# Fitting a nanobody to dynein axonemal light chain 4

This site on pig dynein axonemal light chain 4 poses a mixed chemical problem. Its helical surface interleaves charged side chains, many of them glutamates, with nonpolar ones, beside a hydrophobic stretch of loop. A binder has to cover the greasy patches while leaving the charges with partners or water.

Target sequence: MGETEGKKDEADYKRLQTFPLVRHSDMPEEMRVETMELCVTACEKFSNNNESAAKMIKETMDKKFGSSWHVVIGEGFGFEITHEVKNLLYLYFGGTLAVCVWKCS

Starting nanobody: EVQLLESGGGEVQPGGSLRLSCAASGSTVSSYAMSWYRQAPGKQREWVSTILRGGDTYYAESVKGRFTISRDNAKNTLYLQMSSLRAEDTAVYYCARLVLPYGEGGSGFDYWGQGTLVTVKP

Numbering is sequential along each chain, without an antibody scheme. Initially, the binder's CDR1, CDR2 and framework meet the target helix from V33 to K45, while CDR3 also reaches target F19. All structures and binding effects here are computed and would need experimental confirmation. Each round modifies the baseline, the best design so far.

## Round 1: L100→I

Q: Which way does predicted affinity move with L100→I in CDR3?

A: It stays put, and so does the baseline. Leucine only grazes target M36, whereas isoleucine rests against target V33 in a shifted pose. Either nonpolar shape seems acceptable here.

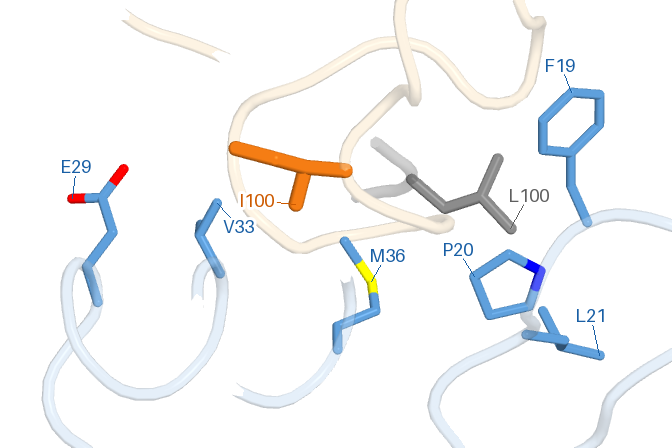
L100→I, with the old side chain gray, the new one orange, and target residues, including V33 and M36, blue. Each close-up shows one of several predicted models, with close polar atoms joined by dashes; some don't hold up in repeat predictions, and the text doesn't count them.

## Round 2: G105→L

Q: Does G105→L in CDR3 leave predicted affinity intact?

A: Yes, without improving it, so glycine stays. Glycine has no stable partner, while leucine lies against target R23. The binder shifts and picks up contacts elsewhere, to no net benefit.

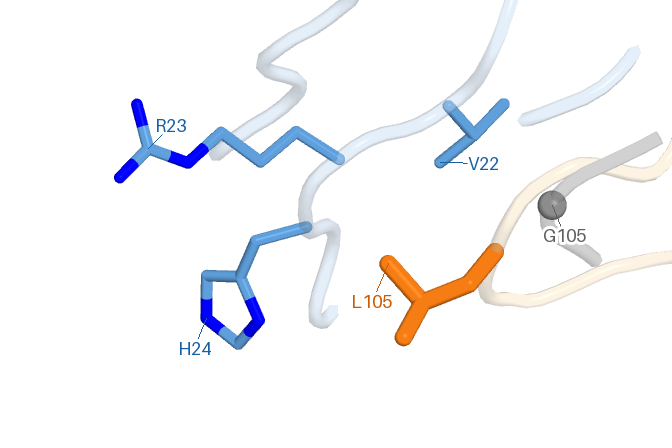
G105→L near target V22, R23 and H24, with the old binder overlaid on the new pose.

## Round 3: R53→L and G105→W

Q: Are R53→L in CDR2 and G105→W together a help, a hindrance or neither?

A: Neither, by prediction, and they are set aside. Binder position 53 loses its charge and moves from target V33 to E34. The tryptophan finds target L16 and L21, a plausible hydrophobic match, but the separate effects are unknown.

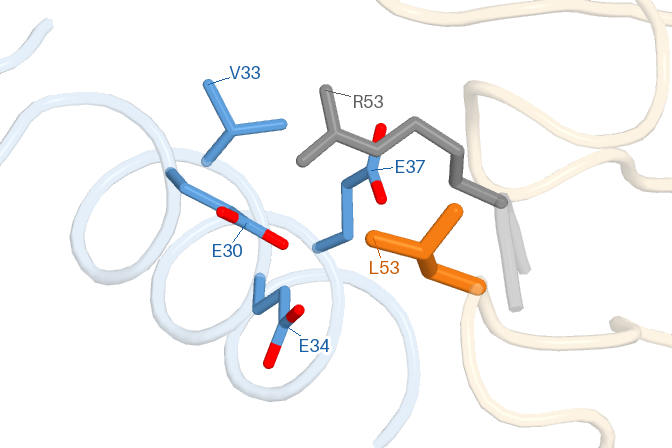
R53→L beside target E30, V33, E34 and E37.

## Round 4: Y58→N

Q: Is Y58→N in CDR2 expected to improve binding or spoil it?

A: It is expected to spoil it, so tyrosine stays. The ring lies against target T41 and M56. Asparagine keeps T41 and hydrogen-bonds to target K45, but loses M56, and the backbone of binder Y59 loses its own bond to K45. The new polar contact probably cannot repay those losses.

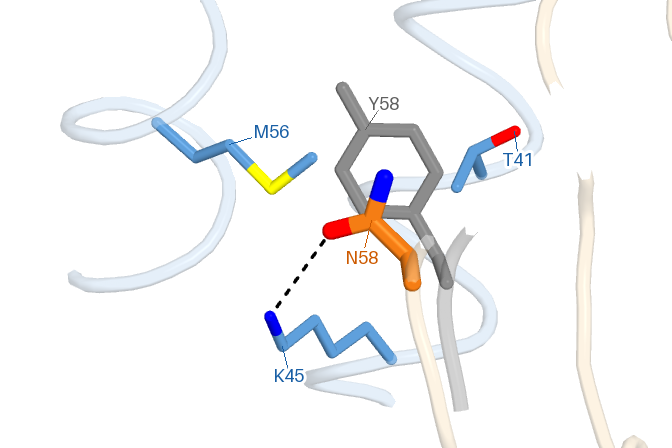
Y58→N with target T41, K45 and M56.

## Round 5: S107→P and D110→Y

Q: Where does predicted affinity go with S107→P and D110→Y in CDR3?

A: Upward, and both enter the baseline. Binder position 107 moves from target F19 to L16 and L21, while position 110 meets F19 with a ring in place of a carboxylate. Binder G106 and G108 gain backbone hydrogen bonds to target V22 and P20, respectively. CDR3 appears to fit the target loop better, though this round cannot divide the credit.

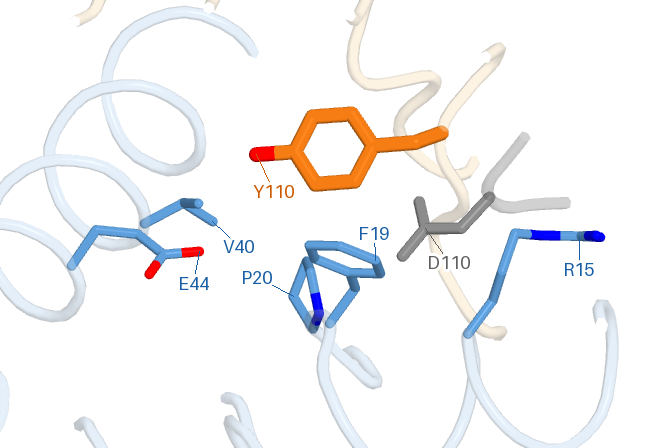
D110→Y among target R15, F19, P20, V40 and E44.

## Round 6: Y32→N

Q: Does modelled affinity survive Y32→N in CDR1?

A: Yes, it is about level, and the baseline stands. Tyrosine only brushes target E37, whereas asparagine hydrogen-bonds to it. Meanwhile binder E104 loses its bond to target H24, possibly offsetting the gain.

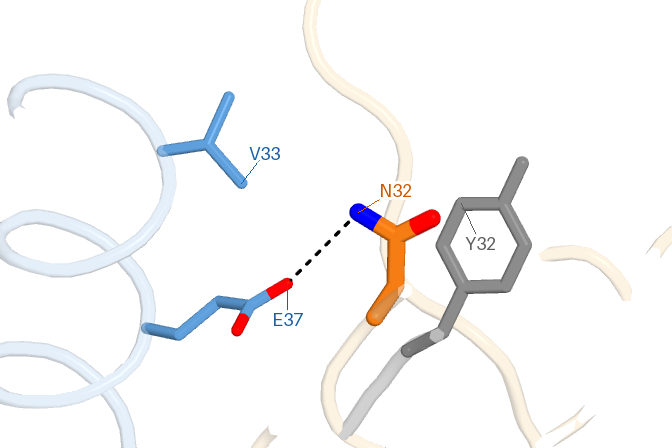
Y32→N near target V33 and E37.

## Round 7: G105→A

Q: What is the verdict on G105→A: help, hindrance or neither?

A: Neither for predicted binding, so it is not kept. Glycine skims target V22, and the added methyl group brings only a glancing contact with target R23, apparently too little to matter.

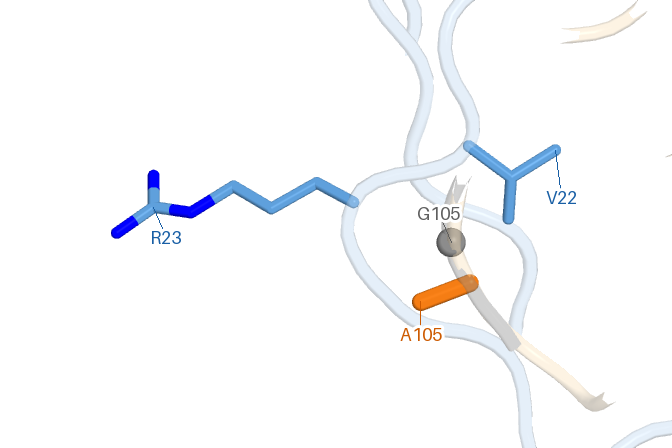
G105→A beside target V22 and R23.

## Round 8: T50→L

Q: Does T50→L in CDR2 tend to improve or spoil predicted binding?

A: It spoils it severely and is discarded. Threonine sits against target T41, but with leucine no reliable complex emerges, leaving no contacts to compare. The larger side chain may simply lack room.

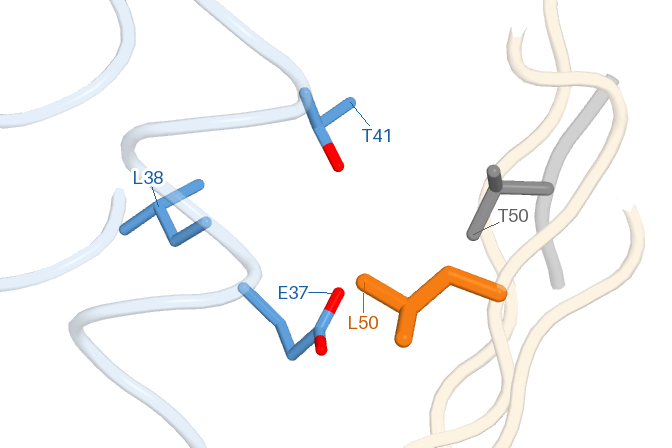
T50→L with target E37, L38 and T41.

## Round 9: T28→P

Q: In which direction does T28→P in CDR1 move computed affinity?

A: Upward, and proline joins the baseline. Neither residue makes lasting contact with the target, and hydrogen bonds to target V22 and H24 disappear, so contacts do not explain the gain. Proline might stiffen CDR1 in a useful shape.

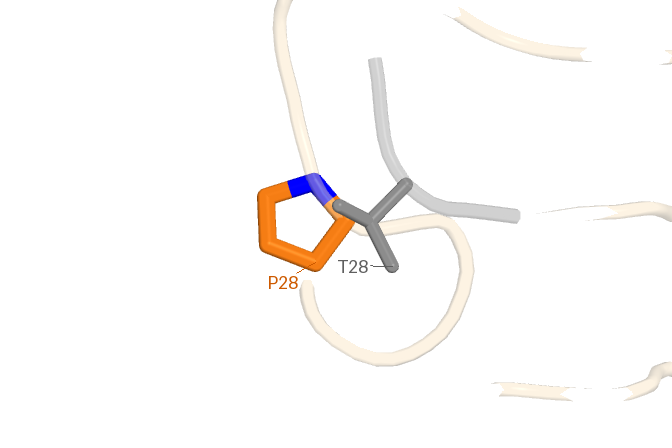
T28→P, with no target residue close enough to draw.

## Round 10: R53→K and Y58→Q

Q: Do R53→K and Y58→Q leave predicted affinity intact?

A: No, it drops, and both are rejected. Arginine forms salt bridges with target E30 and E37, while lysine pairs with E30 and E34. Glutamine retains target T41 and M56 and bonds to K45, but binder Y59 loses its backbone bond there. That echoes round 4, although either change could be responsible.

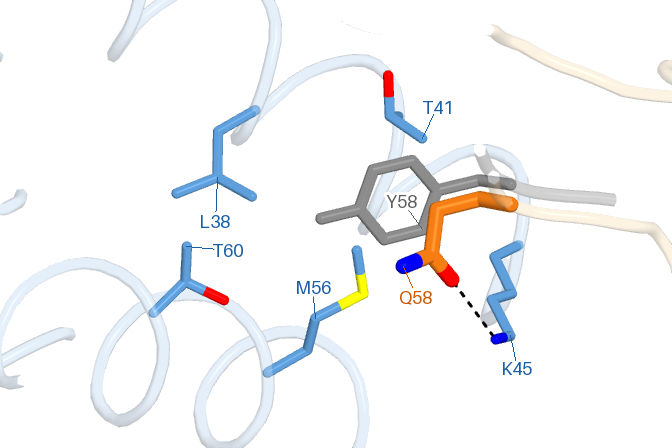
Y58→Q among target L38, T41, K45, M56 and T60.

## Round 11: T50→S and G105→W

Q: Do T50→S and G105→W help, hinder or do neither?

A: Neither, in the prediction, so the baseline holds. Serine, a methyl group smaller, nearly loses touch with target T41. Tryptophan leans on target R23 and hydrogen-bonds to its backbone. The effects could both be small, or could cancel.

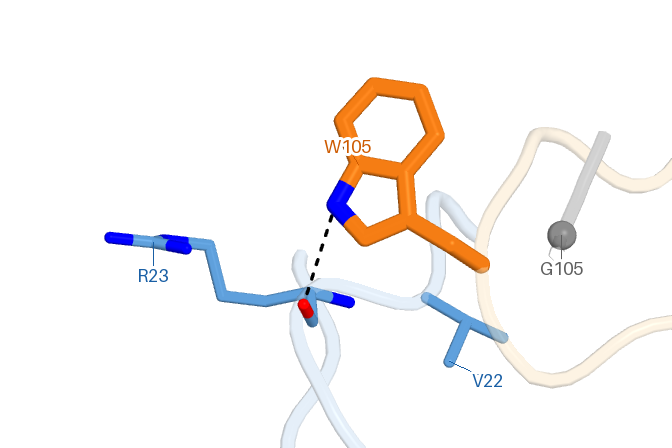
G105→W beside target V22 and R23.

## Round 12: P107→S

Q: Does reversing an earlier change with P107→S improve or spoil modelled binding?

A: It seems to do neither, and proline remains. By now proline only skims target F19, P20 and L21. Serine settles against F19, while binder Y110 loses that contact. Proline looks dispensable here, which suggests that D110→Y mattered more in round 5.

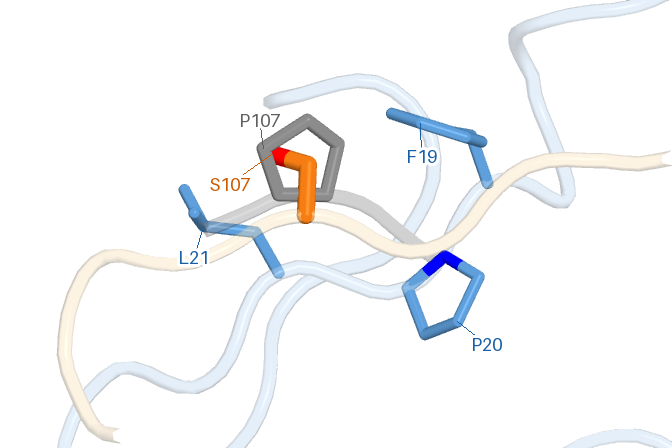
P107→S along target F19, P20 and L21.

## Round 13: Y32→N

Q: Which way does predicted affinity move with Y32→N on the present baseline?

A: Upward, and it is carried forward. Both residues merely brush target E37, but the pose shifts and binder R53 gains packing and a backbone hydrogen bond there. The benefit looks indirect. Since this change is neutral in round 6, it may depend on binder P28.

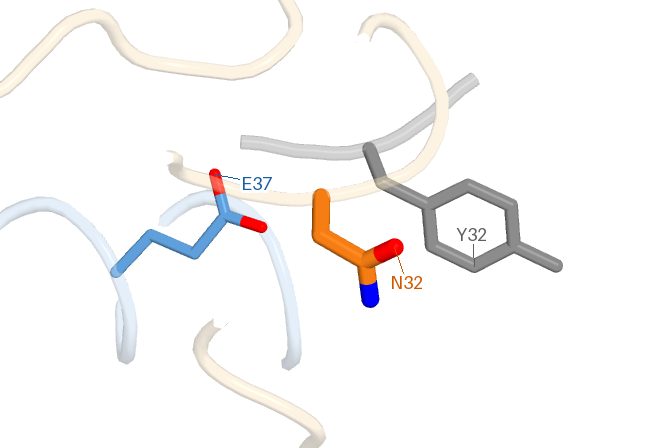
Y32→N near target E37.

## Round 14: G103→N

Q: Is computed affinity preserved with G103→N in CDR3?

A: Yes, but with no gain, so glycine stays. Its backbone hydrogen bond to target E29 gives way to a faint contact with target R32. New contacts near the target's N-terminus may compensate for lost CDR3 packing.

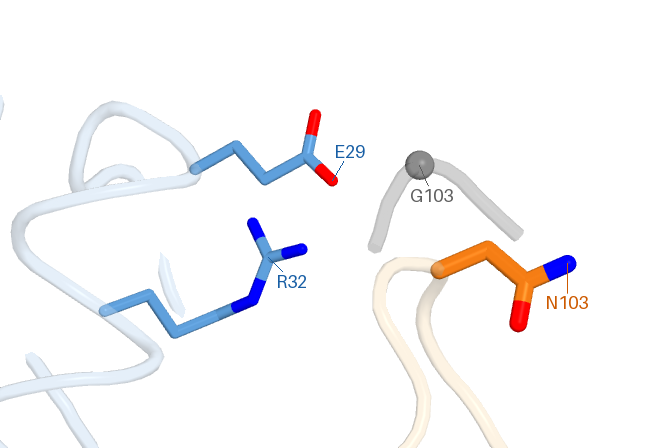
G103→N near target E29 and R32.

## Round 15: G108→S

Q: Is G108→S in CDR3 a help, a hindrance or neither?

A: A predicted hindrance, and it is dropped. Glycine bonds backbone to backbone with target P20. Serine still bonds to P20 and presses against it and target F19, but binder L98, P107 and F109 lose packing. Even a small side chain seems to disturb this close fit.

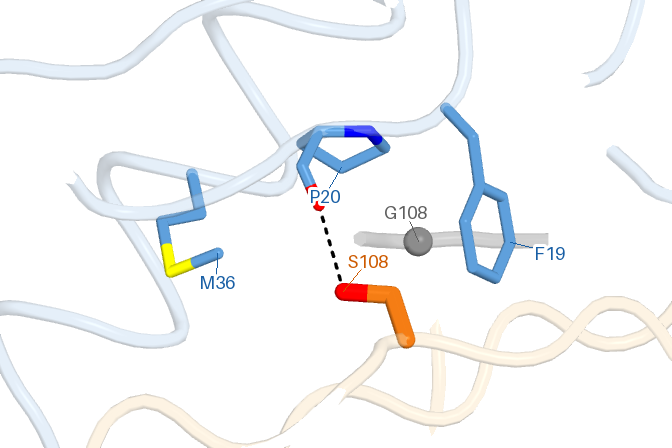
G108→S with target F19, P20 and M36.

## Round 16: Y110→K

Q: Should we expect Y110→K to improve binding or spoil it?

A: Neither is predicted, so tyrosine stays. Both residues lie against target F19. Lysine trades a backbone hydrogen bond to target R15 for a salt bridge with target E44. A ring is apparently optional, and the nearby glutamate may have disfavored the original aspartate.

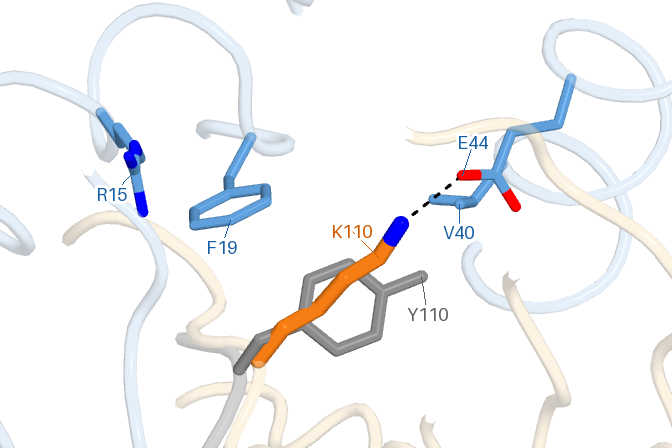
Y110→K among target R15, F19, V40 and E44.

## Round 17: T50→S and L98→Y

Q: Where does predicted affinity go with T50→S in CDR2 and L98→Y in CDR3?

A: Steeply downward, and neither is kept. Serine again loosens contact with target T41. Leucine sits on target E37 and V40, whereas tyrosine spans P20, M36 and V40, and binder R53 loses its salt bridge to E37. Serine is tolerated in round 11, so the bulky ring is the likelier cause, though it is never tested alone.

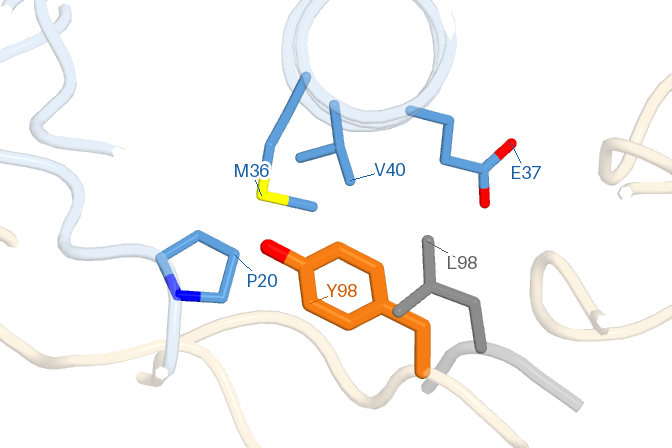
L98→Y among target P20, M36, E37 and V40.

## Round 18: Y110→W

Q: Does Y110→W leave modelled affinity intact?

A: No, it falls, and tyrosine is retained. Tryptophan covers target F19 and adds V40, but loses the backbone bond to target R15. Binder R53 also loses its salt bridge to target E37, and binder L98 and F109 lose packing. The larger ring probably displaces the binder.

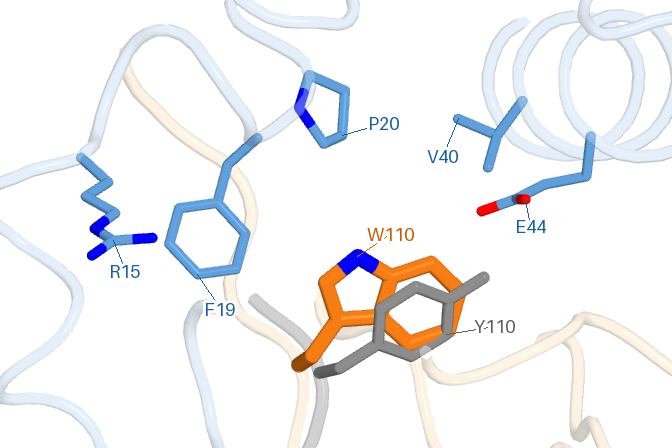
Y110→W among target R15, F19, P20, V40 and E44.

## What this target wants

The best design combines T28→P, Y32→N, S107→P and D110→Y. It is predicted to bind far better than the start, with a confidently modelled interface.

Final nanobody: EVQLLESGGGEVQPGGSLRLSCAASGSPVSSNAMSWYRQAPGKQREWVSTILRGGDTYYAESVKGRFTISRDNAKNTLYLQMSSLRAEDTAVYYCARLVLPYGEGGPGFYYWGQGTLVTVKP

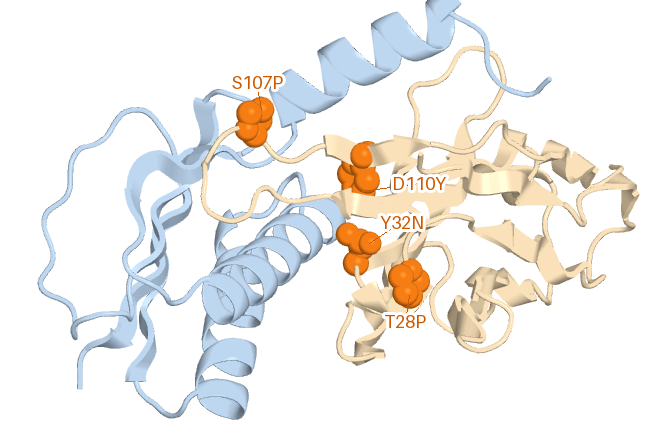
The final complex, with the target pale blue, the binder pale orange and side chains that differ from the start as orange spheres.

Along the helix, the predictions favor a closely fitted surface. Binder A33, L52, R53 and L98 surround target E37, supplying packing, backbone hydrogen bonds and a positive charge. Binder Y37 and W47, never varied, meet target E44. The favored choices nearby are a small side chain at binder position 50, leucine at 98, and tyrosine at 58 against target T41 and M56.

At the target loop, they favor glycine at binder position 108 for backbone pairing with target P20, and tyrosine or lysine at 110 against target F19. Binder P28 and N32 seem to help indirectly, while extra bulk at 105 brings no evident benefit.

The predictions argue against leucine at binder position 50, serine at 108, tryptophan at 110, asparagine and perhaps glutamine at 58, and probably tyrosine at 98. A new contact is best judged alongside what the rest of the interface gives up.